# Varying a minibinder against a Sphingopyxis DUF3617 protein

The target was a DUF3617 domain-containing protein from an unclassified Sphingopyxis.

Target sequence: MHSAAFLIPLAFAGAAAASAPGPQAGKWTHVTQLVSADIPGVPETLIRAADTRAPRTSCLTAKQAADTPQILLYAPGATCSSRSYTLAAGKIRGQSLCRIKDLPTPVKTVTTGTYSAKGYSTRSVTTGTRGGRPLKVVTASSGKWLGSACR

Starting binder, 83 residues: GKRTMAEARRQLPQAIRDLMEDLKLVLVLLPTGDQNDPLAPPSPEALEHIKGTLVGALMERFPELPEEEIKRELQAIWDEAFG

Modelled complex:
Amino acid sequence: MHSAAFLIPLAFAGAAAASAPGPQAGKWTHVTQLVSADIPGVPETLIRAADTRAPRTSCLTAKQAADTPQILLYAPGATCSSRSYTLAAGKIRGQSLCRIKDLPTPVKTVTTGTYSAKGYSTRSVTTGTRGGRPLKVVTASSGKWLGSACR
Amino acid sequence: GKRTMAEARRQLPQAIRDLMEDLKLVLVLLPTGDQNDPLAPPSPEALEHIKGTLVGALMERFPELPEEEIKRELQAIWDEAFG
């Protein structure tokens, strides 16, 4: 009667959050979905047309995976003056402050989510103003590791 | 009163330019591009879809004008912005 062998795997599984490895180096695919957008003065038809939902790929190098895994989560094409991301215990929390042409004040993005060696899932809320009216964009993103080769 | 064709024709270029300014803002706020390049434009396929949607919206706003005239004017301003 060896309940200890059953408990030993659960104990290792229980420590998985502390031992949850960061995202693995290699090729990643990413998908981002528009959840909602309220951009003052912008027609809804234009917002819908710009929501392409196209998957993209990126390479996370071994150095990045070891030293700066948060770069995996950076939005492509964004110009931001600051970013602060934490990946710990399987959880993602982050903030960024980005300047947008034609907006007088920066927009702030708050990101929450989860990660593992082979995947991540996030929700981001971007807020700001346009012409004194509140602006809000909500997106949901996910990523999957495709393999160790970036090609 | 109803707007004449000549009045609609005069208003069309500025209406397109206003939409292009809104488009530039949307492209920065929404994840529309491909790749890891932070300055990369949206894919050619995404841009063609957006252009087609803009033609539809402009046809609703300018029913006085032929579709082909709207397309030509949009294409000219589009090429200035993205060409």

The site was largely hydrophobic. The binder's first helix lay against target Leu34, Ile39, Leu46, Ile100 and Leu135, with a salt bridge from binder Asp22 to target Arg130. Its second helix met target Ala49 and Ala50, and the connecting loop made scattered contacts. All structures here were modelled, and every effect on binding came from a computed interface score rather than a measurement. Each variant was built on the best design so far, called the incumbent.

## 1. L30M and H49L

Binder Leu30, in the first helix, rested against target Leu34 and Ala50, while His49, in the second helix, only grazed target Ala49. With methionine and leucine in their places, the variant ranked level with the start and was not kept. Met30 retained both partners and added target Asp51 in a shifted pose, whereas Leu49 made no lasting contact. Methionine appeared to be an adequate stand-in for leucine.

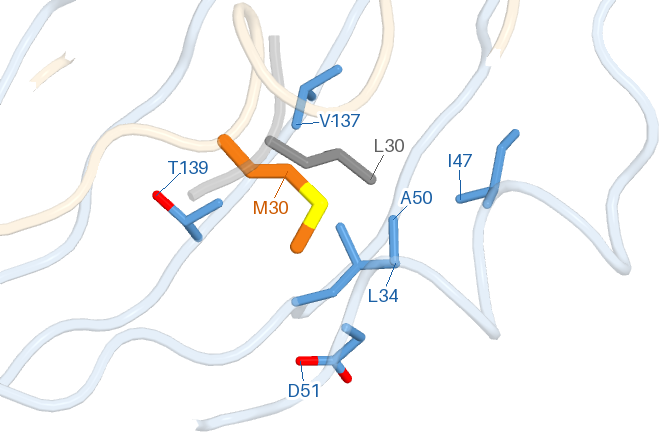
L30M is shown near target Leu34, Ala50 and Asp51, with the old side chain gray, the new one orange and target residues blue. The close-ups each come from a single predicted structure, whose polar contacts are dashed; the description keeps to bonds found in a majority of the models.

## 2. A46E

Ala46, in the binder's second helix, lay just within reach of target Thr52. Substituting glutamate had a neutral predicted effect, so the start remained the incumbent. Glu46 packed against Thr52 and hydrogen-bonded to it, but the pose moved and binder Thr32 left target Ala50. An exposed hydrogen bond competes with water, which may explain the lack of gain.

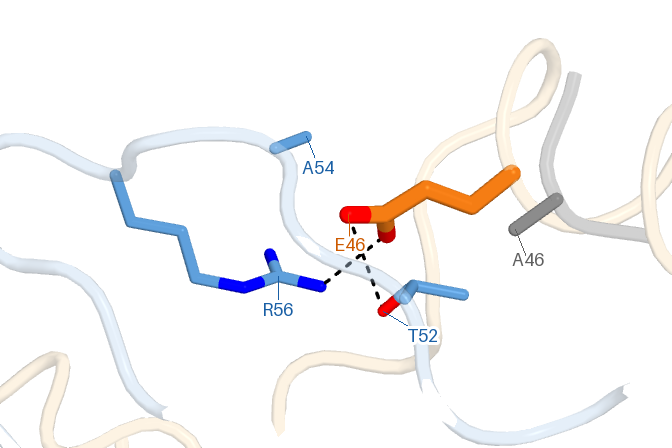
A46E is shown beside target Thr52, Ala54 and Arg56.

## 3. L29Y and N36D

Leu29 of the binder's first helix sat among target Ile39, Ile100 and Leu135, and Asn36 of its loop touched target Ser58. The double substitution was inferior by the score and was dropped. The variant could not be placed reliably on the target, leaving its contacts unknown. A bulky ring with a hydroxyl may have suited the aliphatic pocket poorly, although the new charge at position 36 could also have mattered.

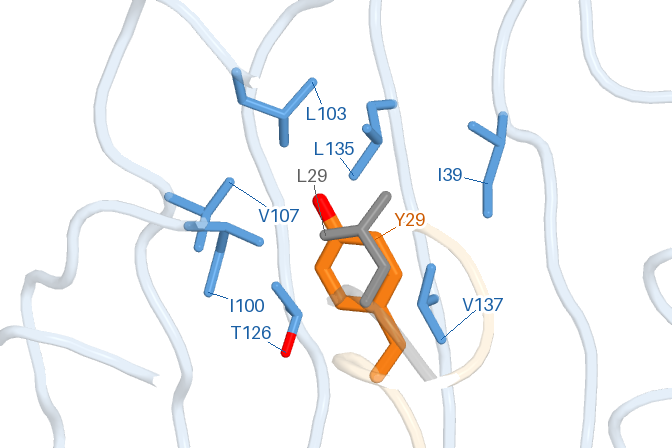
L29Y is shown with target Ile39, Ile100 and Leu135.

## 4. D34N

Exchanging binder Asp34 for asparagine removed a negative charge from a loop position that brushed target Arg56. The ranking was essentially unchanged, and aspartate stayed. Asn34 made the same marginal contact, suggesting that the charge contributed little in this pose.

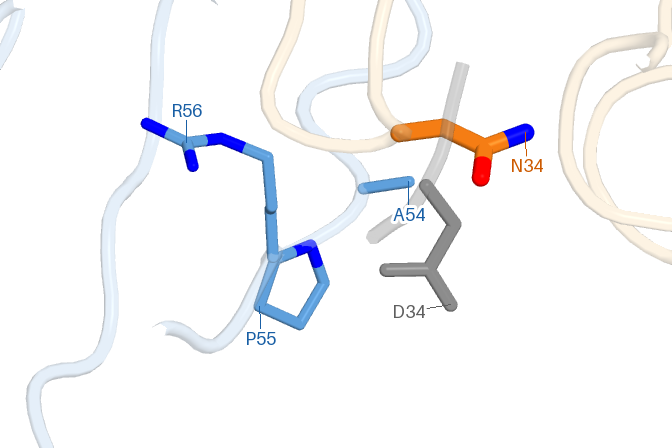
D34N is shown near target Ala54, Pro55 and Arg56.

## 5. P31G and T53V

Binder Pro31, in the loop, lay against target Thr32, and binder Thr53, in the second helix, against target Ala49. With glycine and valine at these positions, the variant ranked higher and became the incumbent.

The pose shifted. Val53 met both Thr45 and Ala49 of the target, while Gly31 only skimmed the surface. Binder Val26 gained target Ile47, and binder Leu30 gained target Asp51 and a backbone hydrogen bond to target Arg53. Glycine may have freed the backbone to settle differently, and valine, with a methyl in place of threonine's hydroxyl, may have suited its small neighbours better. Neither substitution was tested alone, so the credit could not be divided.

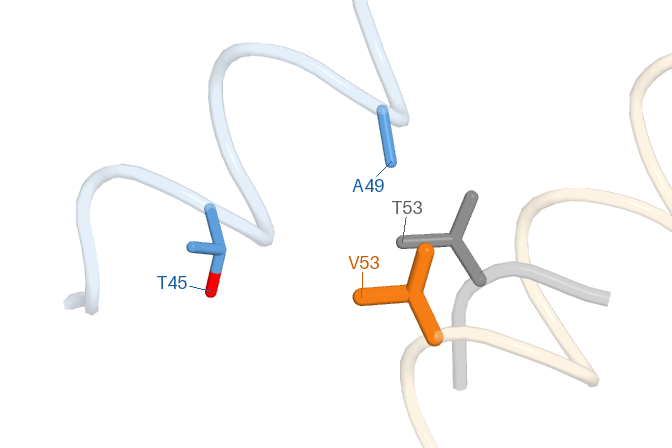
T53V is shown against target Thr45 and Ala49.

## 6. D22Y and T32L

Binder Asp22, in the first helix, touched target Val42 and paired with target Arg130, while the binder's loop residue Thr32 now made only glancing contacts. Introducing tyrosine and leucine left the score about where it was, and neither was retained. Tyr22 lay on target Val42 and Pro43 and hydrogen-bonded to the backbone of Gly41, and Leu32 reached target Cys98 and Ile100. However, the salt bridge was gone and binder Leu29 lost target Ile100, so gains and losses plausibly cancelled.

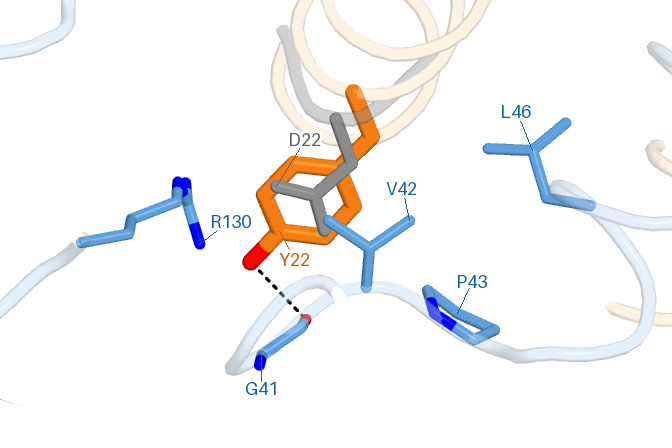
D22Y is shown with target Gly41, Val42, Pro43 and Arg130.

## 7. A57I

Ala57, in the binder's second helix, had no consistent contact with the target. The predicted effect of isoleucine was positive, and A57I joined P31G and T53V in the incumbent. Ile57 packed against target Pro43, and in the adjusted pose binder Pro42 met target Thr52. The larger hydrophobic side chain probably bridged a gap to the proline ring that alanine could not span.

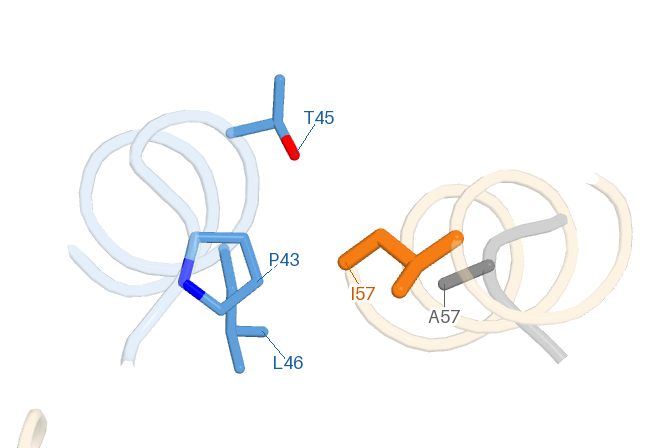
A57I is shown beside target Pro43, Thr45 and Leu46.

## 8. Q35D

In the incumbent's loop, Gln35 touched target Leu73 and Ser141 and hydrogen-bonded to target Thr122. The aspartate variant was neither superior nor inferior by the score and was set aside. Asp35 held none of those contacts, while the binder moved and its Leu19 reached target Pro43. Either the glutamine contacts were worth little or the new packing compensated.

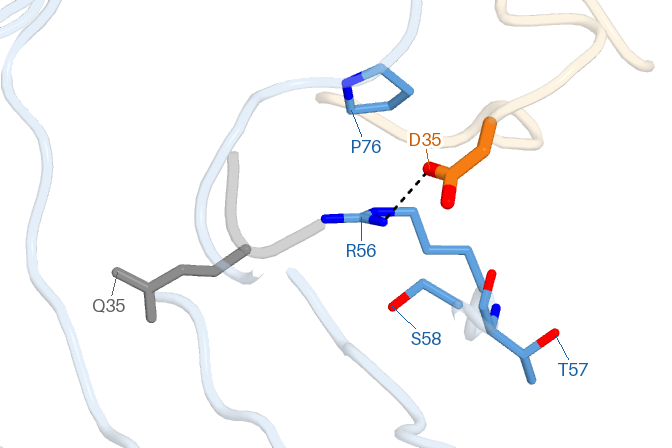
Q35D is shown near target Arg56, Ser58 and Pro76, with the old binder laid onto the new pose.

## 9. D34Y and V53W

By this stage, Asp34 in the binder's loop formed a salt bridge with target Arg83 and hydrogen bonds with target Tyr85 and the Ala75 backbone. Binder Val53 lay on target Thr45 and Ala49. Placing aromatic residues at both positions ranked lower, and the incumbent stood.

Tyr34 had no stable partner, Trp53 kept only Ala49, and binder His49 and Ile50 both came away from that alanine. Tryptophan may have been too bulky for this close approach of helices, but the lost polar contacts of Asp34 offered an equally reasonable explanation.

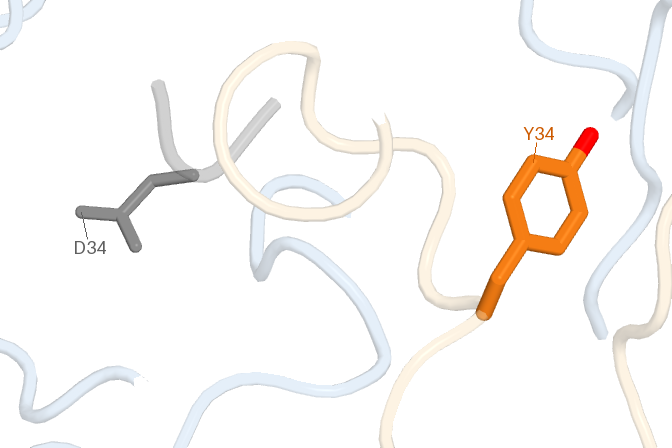
D34Y is shown with the old binder laid onto the new pose and no target residue close enough to draw.

## 10. L29R and R61V

Binder Leu29 still occupied the pocket of target Ile39, Ile100 and Leu135, whereas Arg61, in the second helix, scarcely reached target Pro43. The predicted effect of the pair was strongly negative, and it was discarded. Neither new residue kept a contact. Burying a charge among aliphatic side chains is costly, making L29R the likelier cause, though it was not isolated.

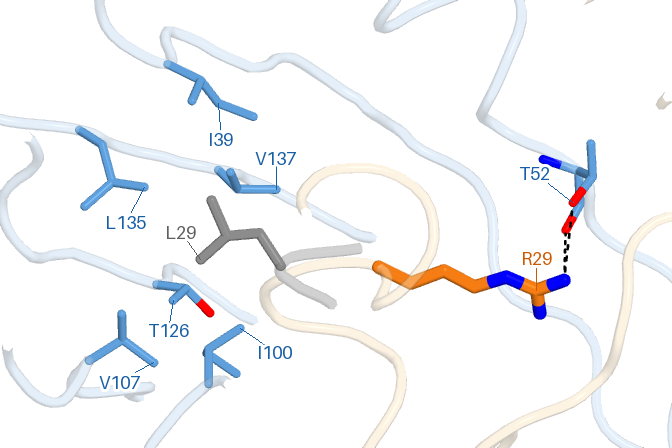
L29R is shown with target Ile39, Ile100, Leu135 and Val137.

## 11. L23R and L30F

In the binder's first helix, Leu23 touched target Leu46, and Leu30 touched target Leu34, Ala50 and Asp51. This variant ranked alongside the incumbent without displacing it. Arg23 still lay on Leu46, presumably through its aliphatic stem, and Phe30 extended to target Val137 and Thr139. The accompanying shift separated binder Pro42 from target Thr52 and binder Leu54 from target Leu46, perhaps offsetting the extra packing.

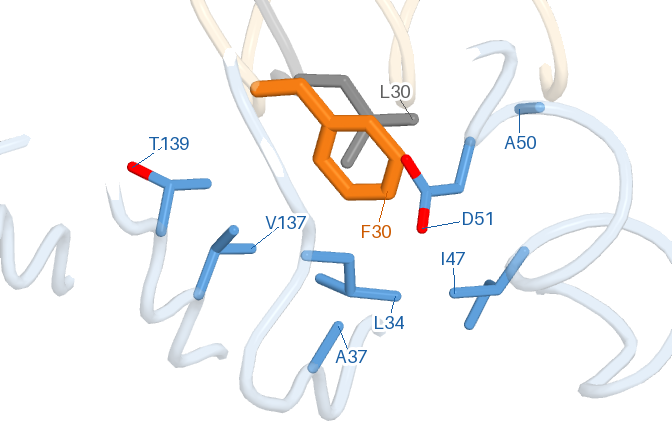
L30F is shown among target Leu34, Ala50, Asp51, Val137 and Thr139.

## 12. L27E

Leu27, also in the binder's first helix, rested on target Ala50. Glutamate made no appreciable difference to the score and was not adopted. Glu27 had no persistent contact, and binder Leu23 lost target Leu46, which suggested that both contacts were peripheral.

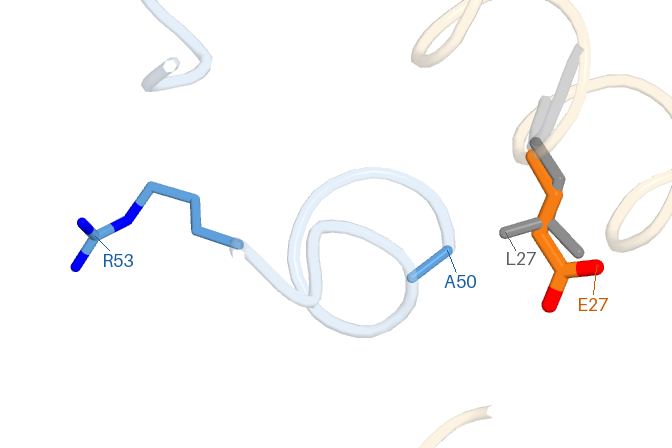
L27E is shown near target Ala50 and Arg53.

## 13. P42L

Pro42, in the binder's loop, lay against target Thr52. The leucine variant was far superior by the score and became the incumbent.

Leu42 had the same partner, so its own contacts did not explain the size of the gain. Elsewhere, as the pose shifted, binder Leu19 met target Pro43, binder Leu29 reached target Val137, and binder Gln35 hydrogen-bonded to the backbone of target Arg99. Removing proline's backbone restriction may have let the whole binder seat better.

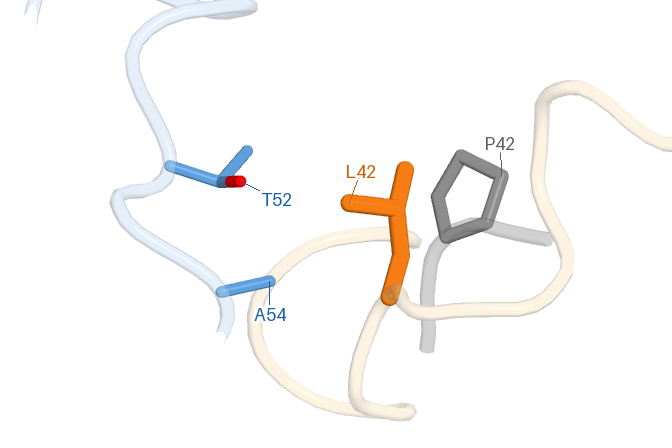
P42L is shown beside target Thr52 and Ala54.

## 14. L54M and G83A

Binder Leu54, in the second helix, packed against target Leu46, and the binder's terminal Gly83 had no regular partner. Together the substitutions were neutral by the score, and neither was carried forward. Met54 only brushed Leu46 and Ala83 remained unengaged. Binder Leu19 gained contact with Leu46, possibly making up the difference.

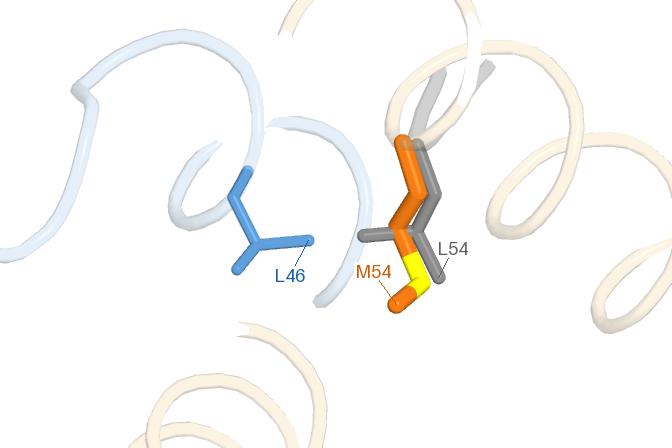
L54M, from the variant with G83A, is shown beside target Leu46.

## 15. L54M

Here binder Leu54, the neighbour of target Leu46, was changed alone. The ranking held steady, and leucine was retained. Met54 again made only slight contact, this time without help from binder Leu19, implying that close packing at position 54 was dispensable.

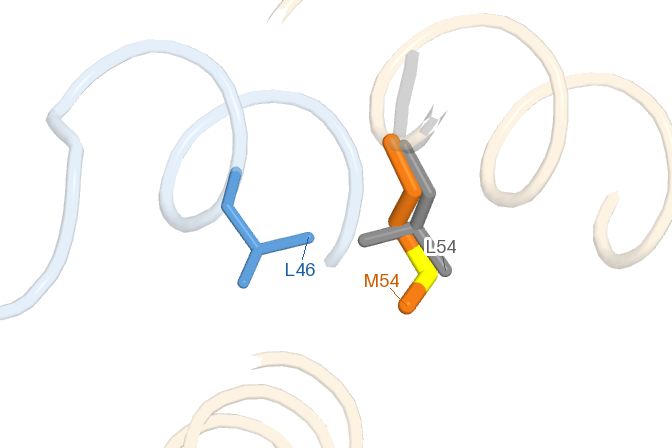
L54M alone is shown beside target Leu46.

## 16. P41S and L54M

The same substitution beside target Leu46 was combined with serine at binder Pro41, a loop residue that grazed target Ala54. The variant scored on a par with the incumbent, which stayed. Both new residues touched those partners only lightly. Removing a loop proline was evidently not a general route to improvement.

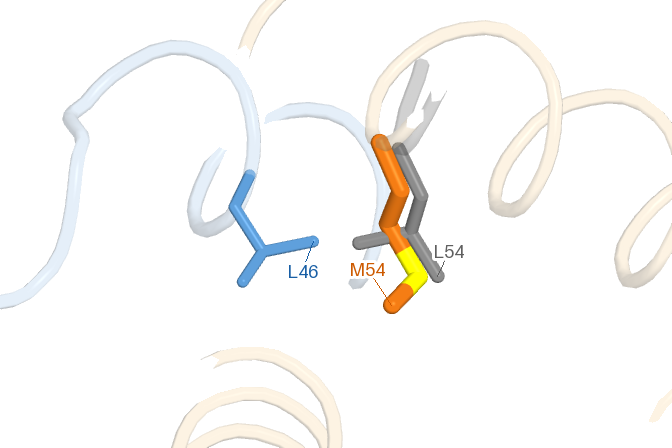
L54M, from the variant with P41S, is shown beside target Leu46.

## The resulting design and the target's preferences

The best design was variant 13, carrying P31G, P42L, T53V and A57I. It ranked far higher than the start, and its interface was predicted with confidence.

Final sequence: GKRTMAEARRQLPQAIRDLMEDLKLVLVLLGTGDQNDPLAPLSPEALEHIKGVLVGILMERFPELPEEEIKRELQAIWDEAFG

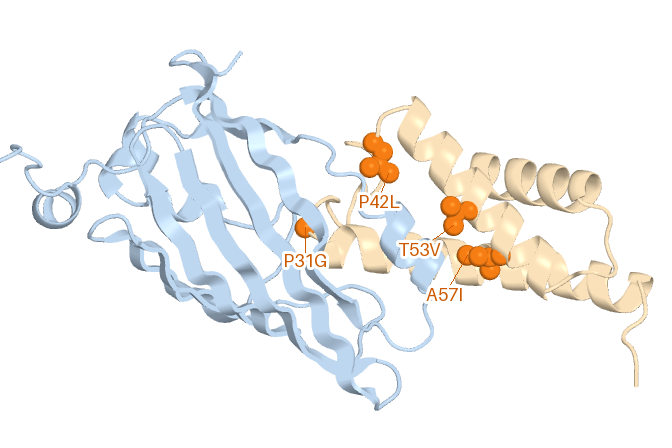
The whole final complex is shown with the target pale blue, the binder pale orange and side chains that differ from the start as orange spheres.

The predictions favored a hydrophobic face on the binder's first helix, where Leu25, Val26, Val28, Leu29 and Leu30 covered the target's aliphatic patch, flanked by the Asp22 salt bridge. Position 29 appeared to need an aliphatic side chain, whereas position 30 accepted methionine or phenylalanine, and positions 23 and 27 tolerated charge.

On the second helix, the favored designs had compact valine at 53, facing target Thr45 and Ala49, and isoleucine at 57, reaching target Pro43. Position 54 took leucine or methionine. In the loop, the score strongly preferred leucine to proline at 42, and it favored glycine at 31 when introduced with Val53.

The changes to avoid, each seen only within a pair, were tyrosine or arginine at 29 and the combination of large aromatics at 34 and 53. Added contacts brought little predicted benefit in several variants that gave up existing ones.